Student: The target is an SCP domain-containing protein from Caenorhabditis: MYFGIALLLSVFQLVVHAQFRANTQQFIVDIHNTFRSKVAKGTYVAQGITKPAGSNILKMKWDSTLAASAQAYVNTCPSVHSNTPGVGESIYTRGTTLPIAGLDVYGGAAAVAWEQEFQRFGWASNIFTMANAYPTDTTTAHATQMAWATTGLVGCGVKNCGPDPQQPIYNRAMVVCHYKSLGNILNQQIYKSGATCSECPAGTSCEAATGLCA

The starting nanobody is: EVQLLESGGGEVQPGGSLRLSCAASGFTFSYYLMSWYRQAPGKQREWVSYIVSDGLALYAESVKGRFTISRDNAKNTLYLQMSSLRAEDTAVYYCAKDGEGPPPDGDPSGFEVWGQGTLVTVKP

Here is the predicted structure of the unmutated complex.
């Protein structure tokens, strides 16, 4: 073994696995798909407004390559986006005054917090614009990525990032999720309005129970 | 102000059952993931289960299949049905509201908020 002698003779490059256990991986996917199903069926309500049914919304699946890339990035305890080309990225930071004893809890917490952006700030337009992203204190850009119809893959990582350097009474848990195909493309539709499943992408068909293209 | 009031703890024999309740007030209950944690004597507080507002639930491996979390959003109440109880389930059980999303607009209520706890004792 020469330059492929990753594990025996040199600095070993550990394969980065998602720290989320398999049941948490599935739970993260289920939160995404429960939300996407409501949008697809025309039953999602934000601030008293029911969103129209979606015709082209893919069912998301967990992707282990995206999870590995998300885990590698979250291991740096980042304060900025990675700018990974072709990958959607959401970052969640949770402060707690308690010791962080387990990390799986933060997967669901992140996904809930991101979807909640539509409940807190509304969802007026089906077109993604800079108003979804800015100002950052009222962003819905994580929620729009969760809703992004053509995004079919998600993978997430989690890290205990220790005390916040600026507020040390907080221990930080961080979650990064990576998405593909990337969403949040300026001036594009988040999803196509129309009869549920009526425009499922080629190679997919309607899953009747969820209204998602699978 | 957020308040969480746990009840339903007590002593039980091994293999027995208990149902814990948590009455919540001071926030829009249906917006939040709600959790149960527990703390055994001399140990760190550990996560037991949570439930999102739509009813999807996740369990710690040590309780999966024995505990059932549920919520009633109309009554602002969180529940934990515990069955097949074991001595290692002896702990103070805490209801927790998960915080708001990440900074920069972190509200002091962005911390996890805890009830006072309810003691569950499983006799040896």
């Amino acid at each position: 073994m020469y330059f492929g002698i990753a594990l025996l003779l040199s600095v070993f490059q550990l394969v980065v696995h998602a720290q989320f256990r398999a049941n948490t991986q599935q739970f993260i996917v289920d939160i995404h798909n429960t939300f996407r199903s409501k949008v697809a069926k025309g039953t999602y309500v934000a601030q008293g407004i029911t969103k129209p049914a979606g015709s082209n919304i893919l069912k998301m699946k967990w992707d282990s390559t995206l999870a590995a890339s998300a885990q590698a990035y979250v291991n740096t305890c980042p304060s900025v986006h990675s700018n990974t080309p072709g990958v959607g990225e959401s970052i969640y930071t949770r402060g707690t005054t308690l010791p962080i004893a387990g990390l799986d809890v933060y997967g669901g917490a992140a996904a809930v917090a991101w979807e909640q952006e539509f409940q807190r700030f509304g969802w007026a337009s089906n077109i993604f614009t800079m108003a979804n992203a800015y100002p950052t204190d009222t962003t819905t850009a994580h929620a729009t990525q969760m809703a992004w119809a053509t995004t079919g893959l998600v993978g997430c990582g989690v890290k205990n990032c220790g005390p916040d350097p600026q507020q040390p009474i907080y221990n930080r848990a961080m979650v990064v999720c990576h998405y593909k195909s990337l969403g949040n493309i300026l001036n594009q539709q988040i999803y196509k309005s129309g009869a549920t499943c009526s425009e499922c992408p080629a190679g997919t068909s309607c899953e009747a129970a969820t209204g998602l293209c699978a | 102000e957020v308040q969480l009031l746990e009840s339903g703890g007590g002593e039980v024999q091994p293999g027995g059952s208990l149902r814990l309740s948590c009455a919540a007030s001071g926030f829009t209950f249906s917006y939040y993931l709600m959790s149960w944690y527990r703390q055994a004597p001399g140990k760190q507080r550990e996560w037991v289960s949570y439930i999102v507002s739509d009813g999807l639930a996740l369990y710690a491996e040590s309780v999966k299949g024995r505990f059932t979390i549920s919520r009633d959003n109309a009554k602002n109440t969180l529940y934990l049905q515990m069955s097949s109880l074991r001595a290692e389930d002896t702990a103070v059980y805490y209801c927790a509201k998960d915080g708001e999303g990440p900074p920069p607009d972190g509200d002091p209520s962005g911390f996890e908020v805890w009830g006072q706890g309810t003691l569950v004792t499983v006799k040896p």

All structures and binding changes here are computed predictions, not measurements.

Numbering each chain sequentially, the first mutant swaps the binder's tyrosine 31 to asparagine, leucine 56 to arginine and glycine 99 to threonine. On the target, the tyrosine touches Gln116, the leucine meets Phe27, Asp30 and Ile31, and the glycine grazes Arg94. What happens?

Tutor: It is predicted to bind worse, with no reliable placement on the target. Arginine may suit the largely hydrophobic patch poorly, but the swaps can't be separated.

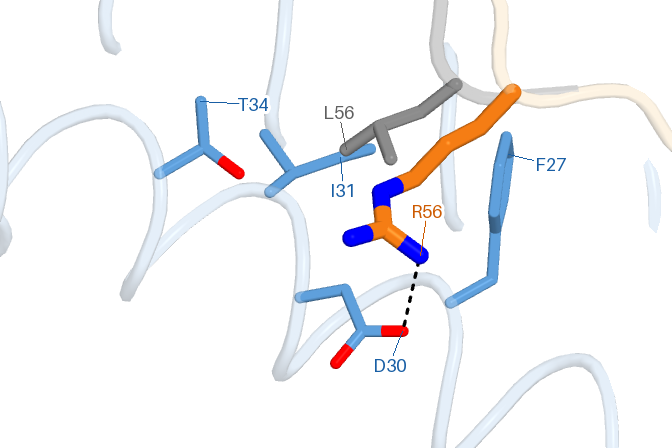
Leucine 56 to arginine, with the old side chain gray, the new one orange, and target Phe27, Asp30, Ile31 and Thr34 blue. The close-ups each come from a single predicted structure, whose polar contacts are dashed; only those that persist from model to model count as bonds in the text.

Student: What about leucine 56 to tryptophan, leucine 58 to serine and proline 104 to histidine? Both leucines lean on target Phe27, and the proline brushes target Thr136.

Tutor: Predicted binding is far worse, and the placement is uncertain. Enlarging one leucine while shrinking the other could spoil the fit around Phe27.

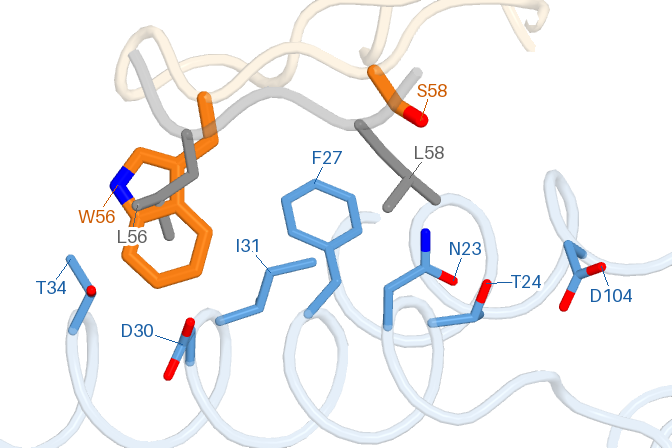
Leucine 56 to tryptophan and leucine 58 to serine, near target Thr24, Phe27 and Ile31.

Student: And tyrosine 31 to asparagine, glycine 99 to glutamine and glutamate 100 to tyrosine? The first two sit by target Gln116 and Arg94; the glutamate forms a salt bridge with target Arg120.

Tutor: This mutant is predicted to bind far better and becomes the parent for further swaps. The binder shifts, its Tyr100 lying against target Val112, Ala113, Gln116 and Arg120. Its Asn31 backbone hydrogen-bonds to Gln116, its Gln99 finds no lasting partner, and its Glu61 gains a salt bridge with target Arg21. An aromatic ring covering the helix plausibly helps, though no swap is isolated.

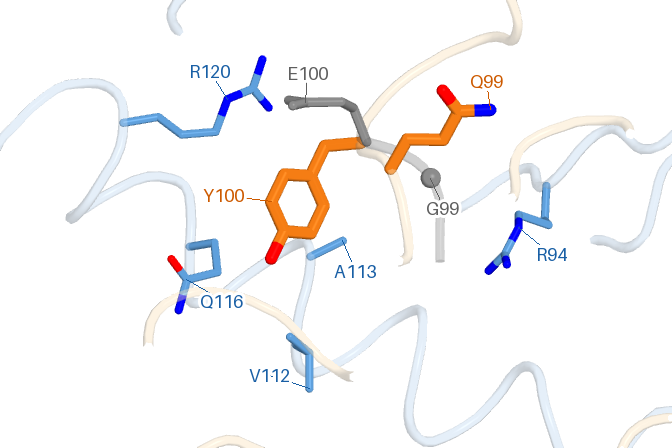
Glutamate 100 to tyrosine and glycine 99 to glutamine, with target Arg94, Val112, Gln116 and Arg120.

Student: Binder serine 109 has no stable contact. How does serine 109 to aspartate fare?

Tutor: The swap is predicted to be deleterious. Aspartate only skims target Thr93, so the contacts don't explain the loss.

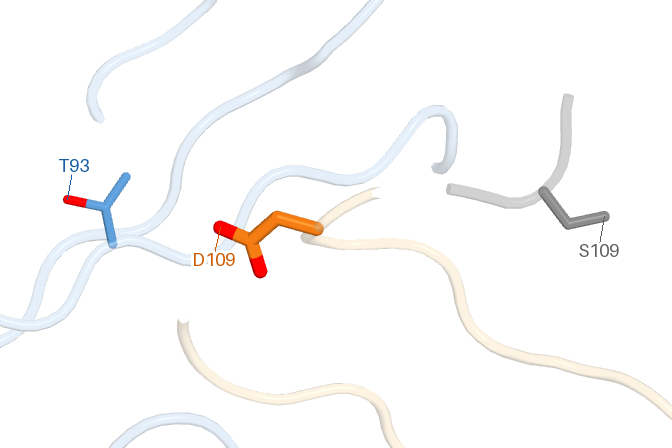
Serine 109 to aspartate near target Thr93, with the old binder overlaid on the new pose.

Student: What of valine 52 to threonine, where the valine rests on target Val112?

Tutor: It is predicted to bind better and becomes the parent. Threonine keeps that contact and adds target Ile31, while binder Tyr50 gains a hydrogen bond to the target's Ala109 backbone. A similarly shaped but more polar side chain may let this region settle closer.

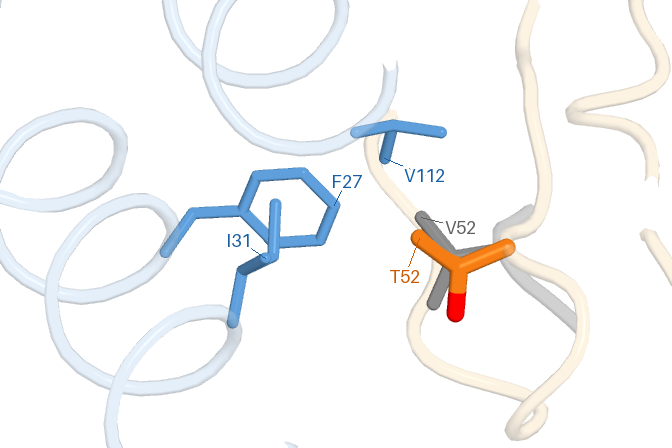
Valine 52 to threonine, with target Phe27, Ile31 and Val112.

Student: And leucine 33 to phenylalanine? The leucine sits against target Ala109 and Val112.

Tutor: That is predicted to be strongly deleterious. The neighbors stay the same, so the rigid ring may simply be too bulky.

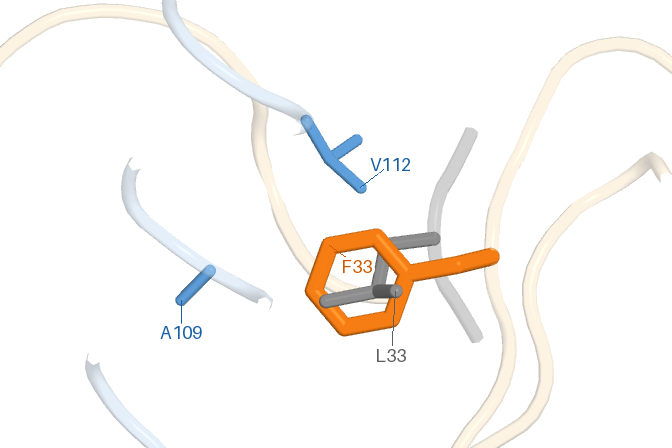
Leucine 33 to phenylalanine, beside target Ala109 and Val112.

Student: Take alanine 57 to serine, tyrosine 100 to proline and phenylalanine 111 to arginine. On the target, the alanine grazes Phe27, the tyrosine covers Val112, Ala113 and Gln116, and the phenylalanine lies on Gly95.

Tutor: The model predicts worse binding. The binder moves: serine still grazes Phe27, proline meets target Arg120, and arginine just reaches target Arg94. Losing both rings probably costs packing.

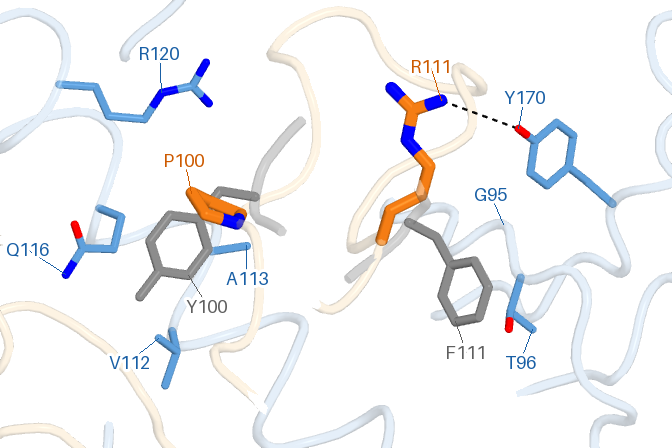
Tyrosine 100 to proline and phenylalanine 111 to arginine, with target Gly95, Val112, Gln116 and Arg120.

Student: What about asparagine 31 to serine, given that backbone hydrogen bond to target Gln116?

Tutor: It is predicted to be neutral, so the parent stays. Serine only brushes Gln116, and binder Thr52 leaves target Ile31, suggesting neither contact is essential.

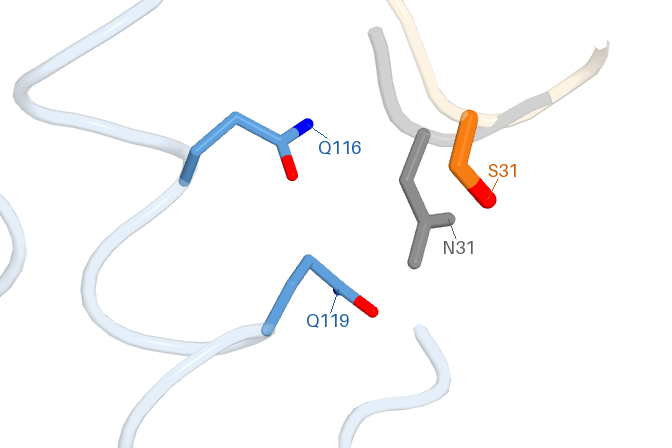
Asparagine 31 to serine, near target Gln116 and Gln119.

Student: And leucine 58 to asparagine, where the leucine meets target Phe27?

Tutor: Binding is predicted to be far worse. Asparagine still meets the ring, but binder Asn31 and Tyr50 lose hydrogen bonds to target Gln116 and Ala109. A polar amide is probably a poor substitute for hydrocarbon here.

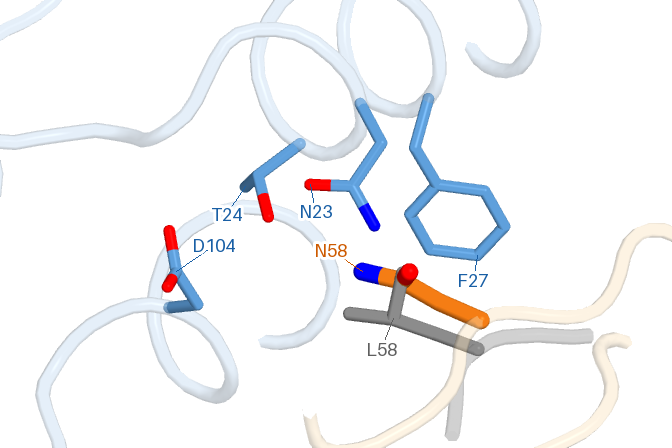
Leucine 58 to asparagine, with target Asn23, Thr24, Phe27 and Asp104.

Student: Next come aspartate 54 to serine, alanine 57 to isoleucine and aspartate 107 to asparagine. Binder Asp54 touches target Thr34 and pairs with Lys38, near the target's like-charged Glu115. The alanine skims target Phe27, and the Asp107 backbone hydrogen-bonds to target Tyr170.

Tutor: Together they are predicted to be strongly deleterious. The pose changes, all three new residues make only glancing contacts, and binder Tyr100 leaves target Ala113. The missing Lys38 salt bridge may contribute.

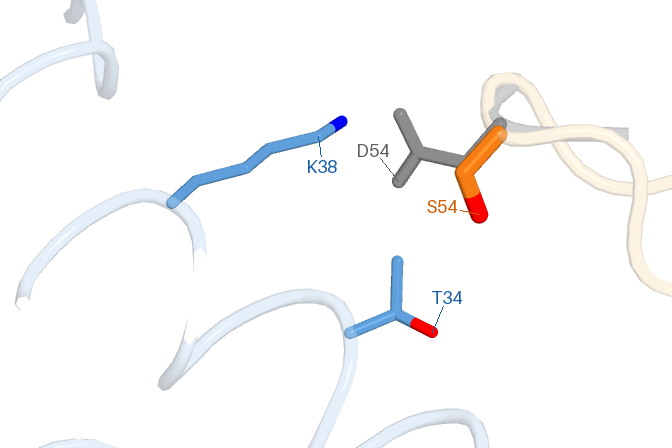
Aspartate 54 to serine, beside target Thr34 and Lys38.

Student: How about phenylalanine 111 to isoleucine, replacing the ring on target Gly95?

Tutor: This one is predicted to bind worse. Isoleucine touches target Tyr170 instead, and the binder loses its Asn31 hydrogen bond and Tyr100's contact with target Ala113. A flat ring may fit over glycine better.

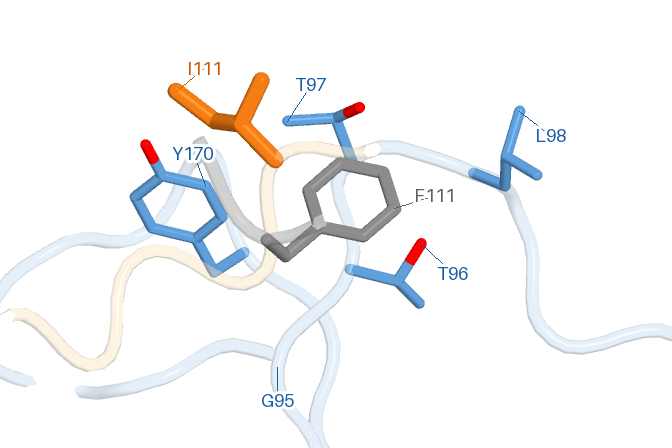
Phenylalanine 111 to isoleucine, with target Gly95, Leu98 and Tyr170.

Student: Consider threonine 52 to isoleucine, glutamine 99 to glycine and phenylalanine 111 to lysine. The threonine touches target Ile31 and Val112, the glutamine nothing consistently, and the phenylalanine target Gly95.

Tutor: Predicted binding is about unchanged, and the parent stays. Isoleucine grazes Val112, the other two lack partners, and binder Asp98 loses its salt bridge to target Arg94. The shifted binder brings Leu58 onto target Thr24 and Pro102 onto target Gln119, which may compensate.

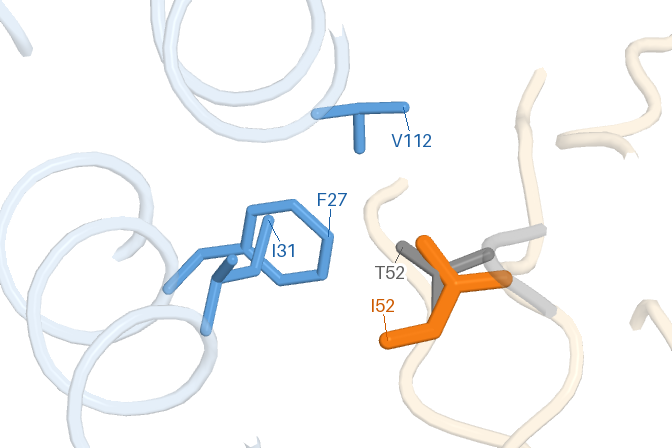
Threonine 52 to isoleucine, near target Phe27, Ile31 and Val112.

Student: What about asparagine 31 to isoleucine, phenylalanine 111 to histidine and glutamate 112 to glutamine? Their target partners are Gln116, Gly95 and, through a salt bridge, Arg94.

Tutor: The combination is predicted to be deleterious. In the altered pose, isoleucine keeps the backbone hydrogen bond, but histidine and glutamine disengage, which may explain the decline.

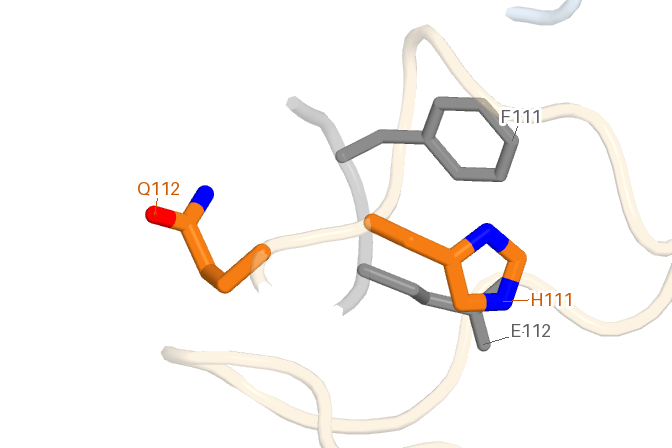
Phenylalanine 111 to histidine and glutamate 112 to glutamine, with the old binder overlaid on the new pose.

Student: And leucine 58 to phenylalanine, tyrosine 100 to tryptophan and glutamate 112 to alanine? On the target, these meet Phe27, the helix around Ala113, and Arg94.

Tutor: Far worse binding is predicted. The binder repositions, with phenylalanine touching target Thr24, Phe27, Asp104 and Val105, and tryptophan moving to target Tyr92, Val105, Tyr106 and Ala109. Alanine holds nothing. The new contacts apparently can't replace the old packing and salt bridge.

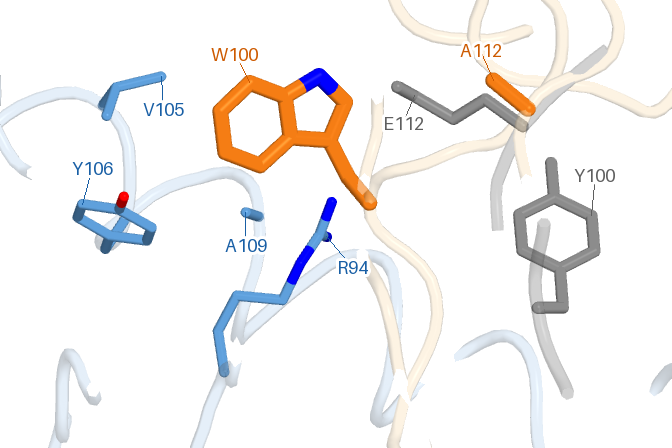
Tyrosine 100 to tryptophan and glutamate 112 to alanine, old binder overlaid, with target Arg94, Val105, Tyr106 and Ala109.

Student: Back at target Gly95, what does phenylalanine 111 to valine do?

Tutor: It is predicted to bind worse. Valine only brushes target Arg94, the pose moves, and binder Glu112 loses its salt bridge. The ring may help position this loop.

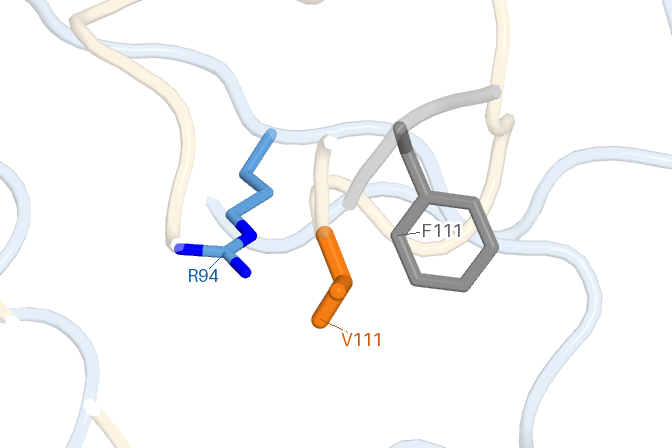
Phenylalanine 111 to valine, old binder overlaid, near target Arg94.

Student: Take aspartate 54 to asparagine, aspartate 98 to tryptophan and aspartate 107 to methionine. The first two pair with target Lys38 and Arg94; the third's backbone bonds to target Tyr170.

Tutor: These are predicted to be strongly deleterious. Asparagine hydrogen-bonds to Lys38, tryptophan lies against target Arg94, Val105 and Ala109, and methionine skims Tyr170. Binder Ser109 gains hydrogen bonds, but losing charge pairing probably outweighs them.

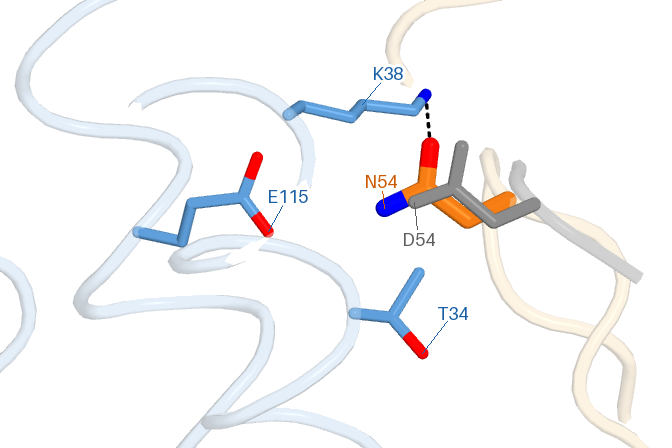
Aspartate 54 to asparagine, with target Thr34, Lys38 and Glu115.

Student: And leucine 58 to phenylalanine, tyrosine 100 to arginine and phenylalanine 111 to leucine? The originals cover the target's Phe27, Ala113 region and Gly95.

Tutor: The mutant is predicted to bind far worse. As the binder shifts, the new phenylalanine adds contacts around Phe27, leucine has no firm partner, and arginine lands against target Arg94. Repulsion between those positive charges may contribute.

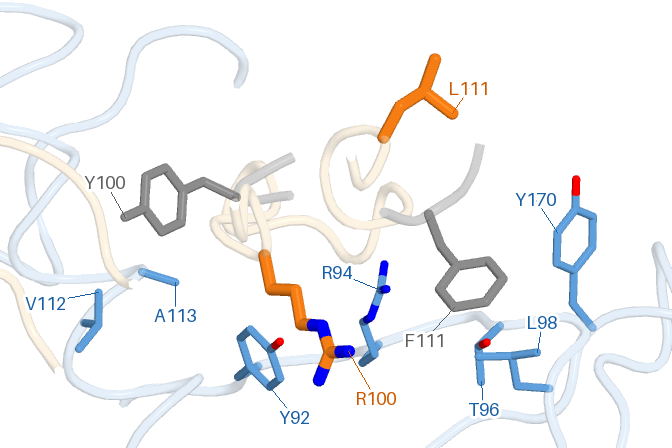
Tyrosine 100 to arginine and phenylalanine 111 to leucine, with target Arg94, Val112, Ala113 and Tyr170.

Student: Which design comes out best?

Tutor: The one carrying tyrosine 31 to asparagine, valine 52 to threonine, glycine 99 to glutamine and glutamate 100 to tyrosine. It is predicted to bind far better than the start, with a confidently modelled interface: EVQLLESGGGEVQPGGSLRLSCAASGFTFSNYLMSWYRQAPGKQREWVSYITSDGLALYAESVKGRFTISRDNAKNTLYLQMSSLRAEDTAVYYCAKDQYGPPPDGDPSGFEVWGQGTLVTVKP

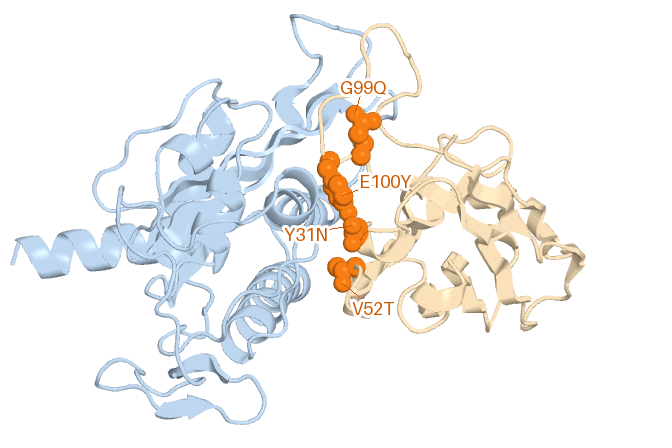
The final complex, with the target pale blue, the binder pale orange and changed side chains as orange spheres.

Student: So what does this target want from a binder?

Tutor: The predictions favor well-sized hydrophobic side chains on its helices: binder Leu56 and Leu58 on target Phe27, Leu33 on target Ala109 and Val112, and Tyr100 across target Val112, Ala113 and Gln116. Small, polar threonine suits binder position 52. Phe111 over target Gly95 is preferred to isoleucine or valine, though one rearranged mutant manages without it.

They also favor acids facing the target's positive charges: binder Asp54 with Lys38, Glu61 with Arg21, and Asp98 and Glu112 with Arg94. Support for these, and for Leu56 and Tyr100, comes only from contacts and combined swaps. The clearest things to avoid in the binder are a bulky ring at 33, a polar amide at 58 and aspartate at 109, along with removing several interface acids at once.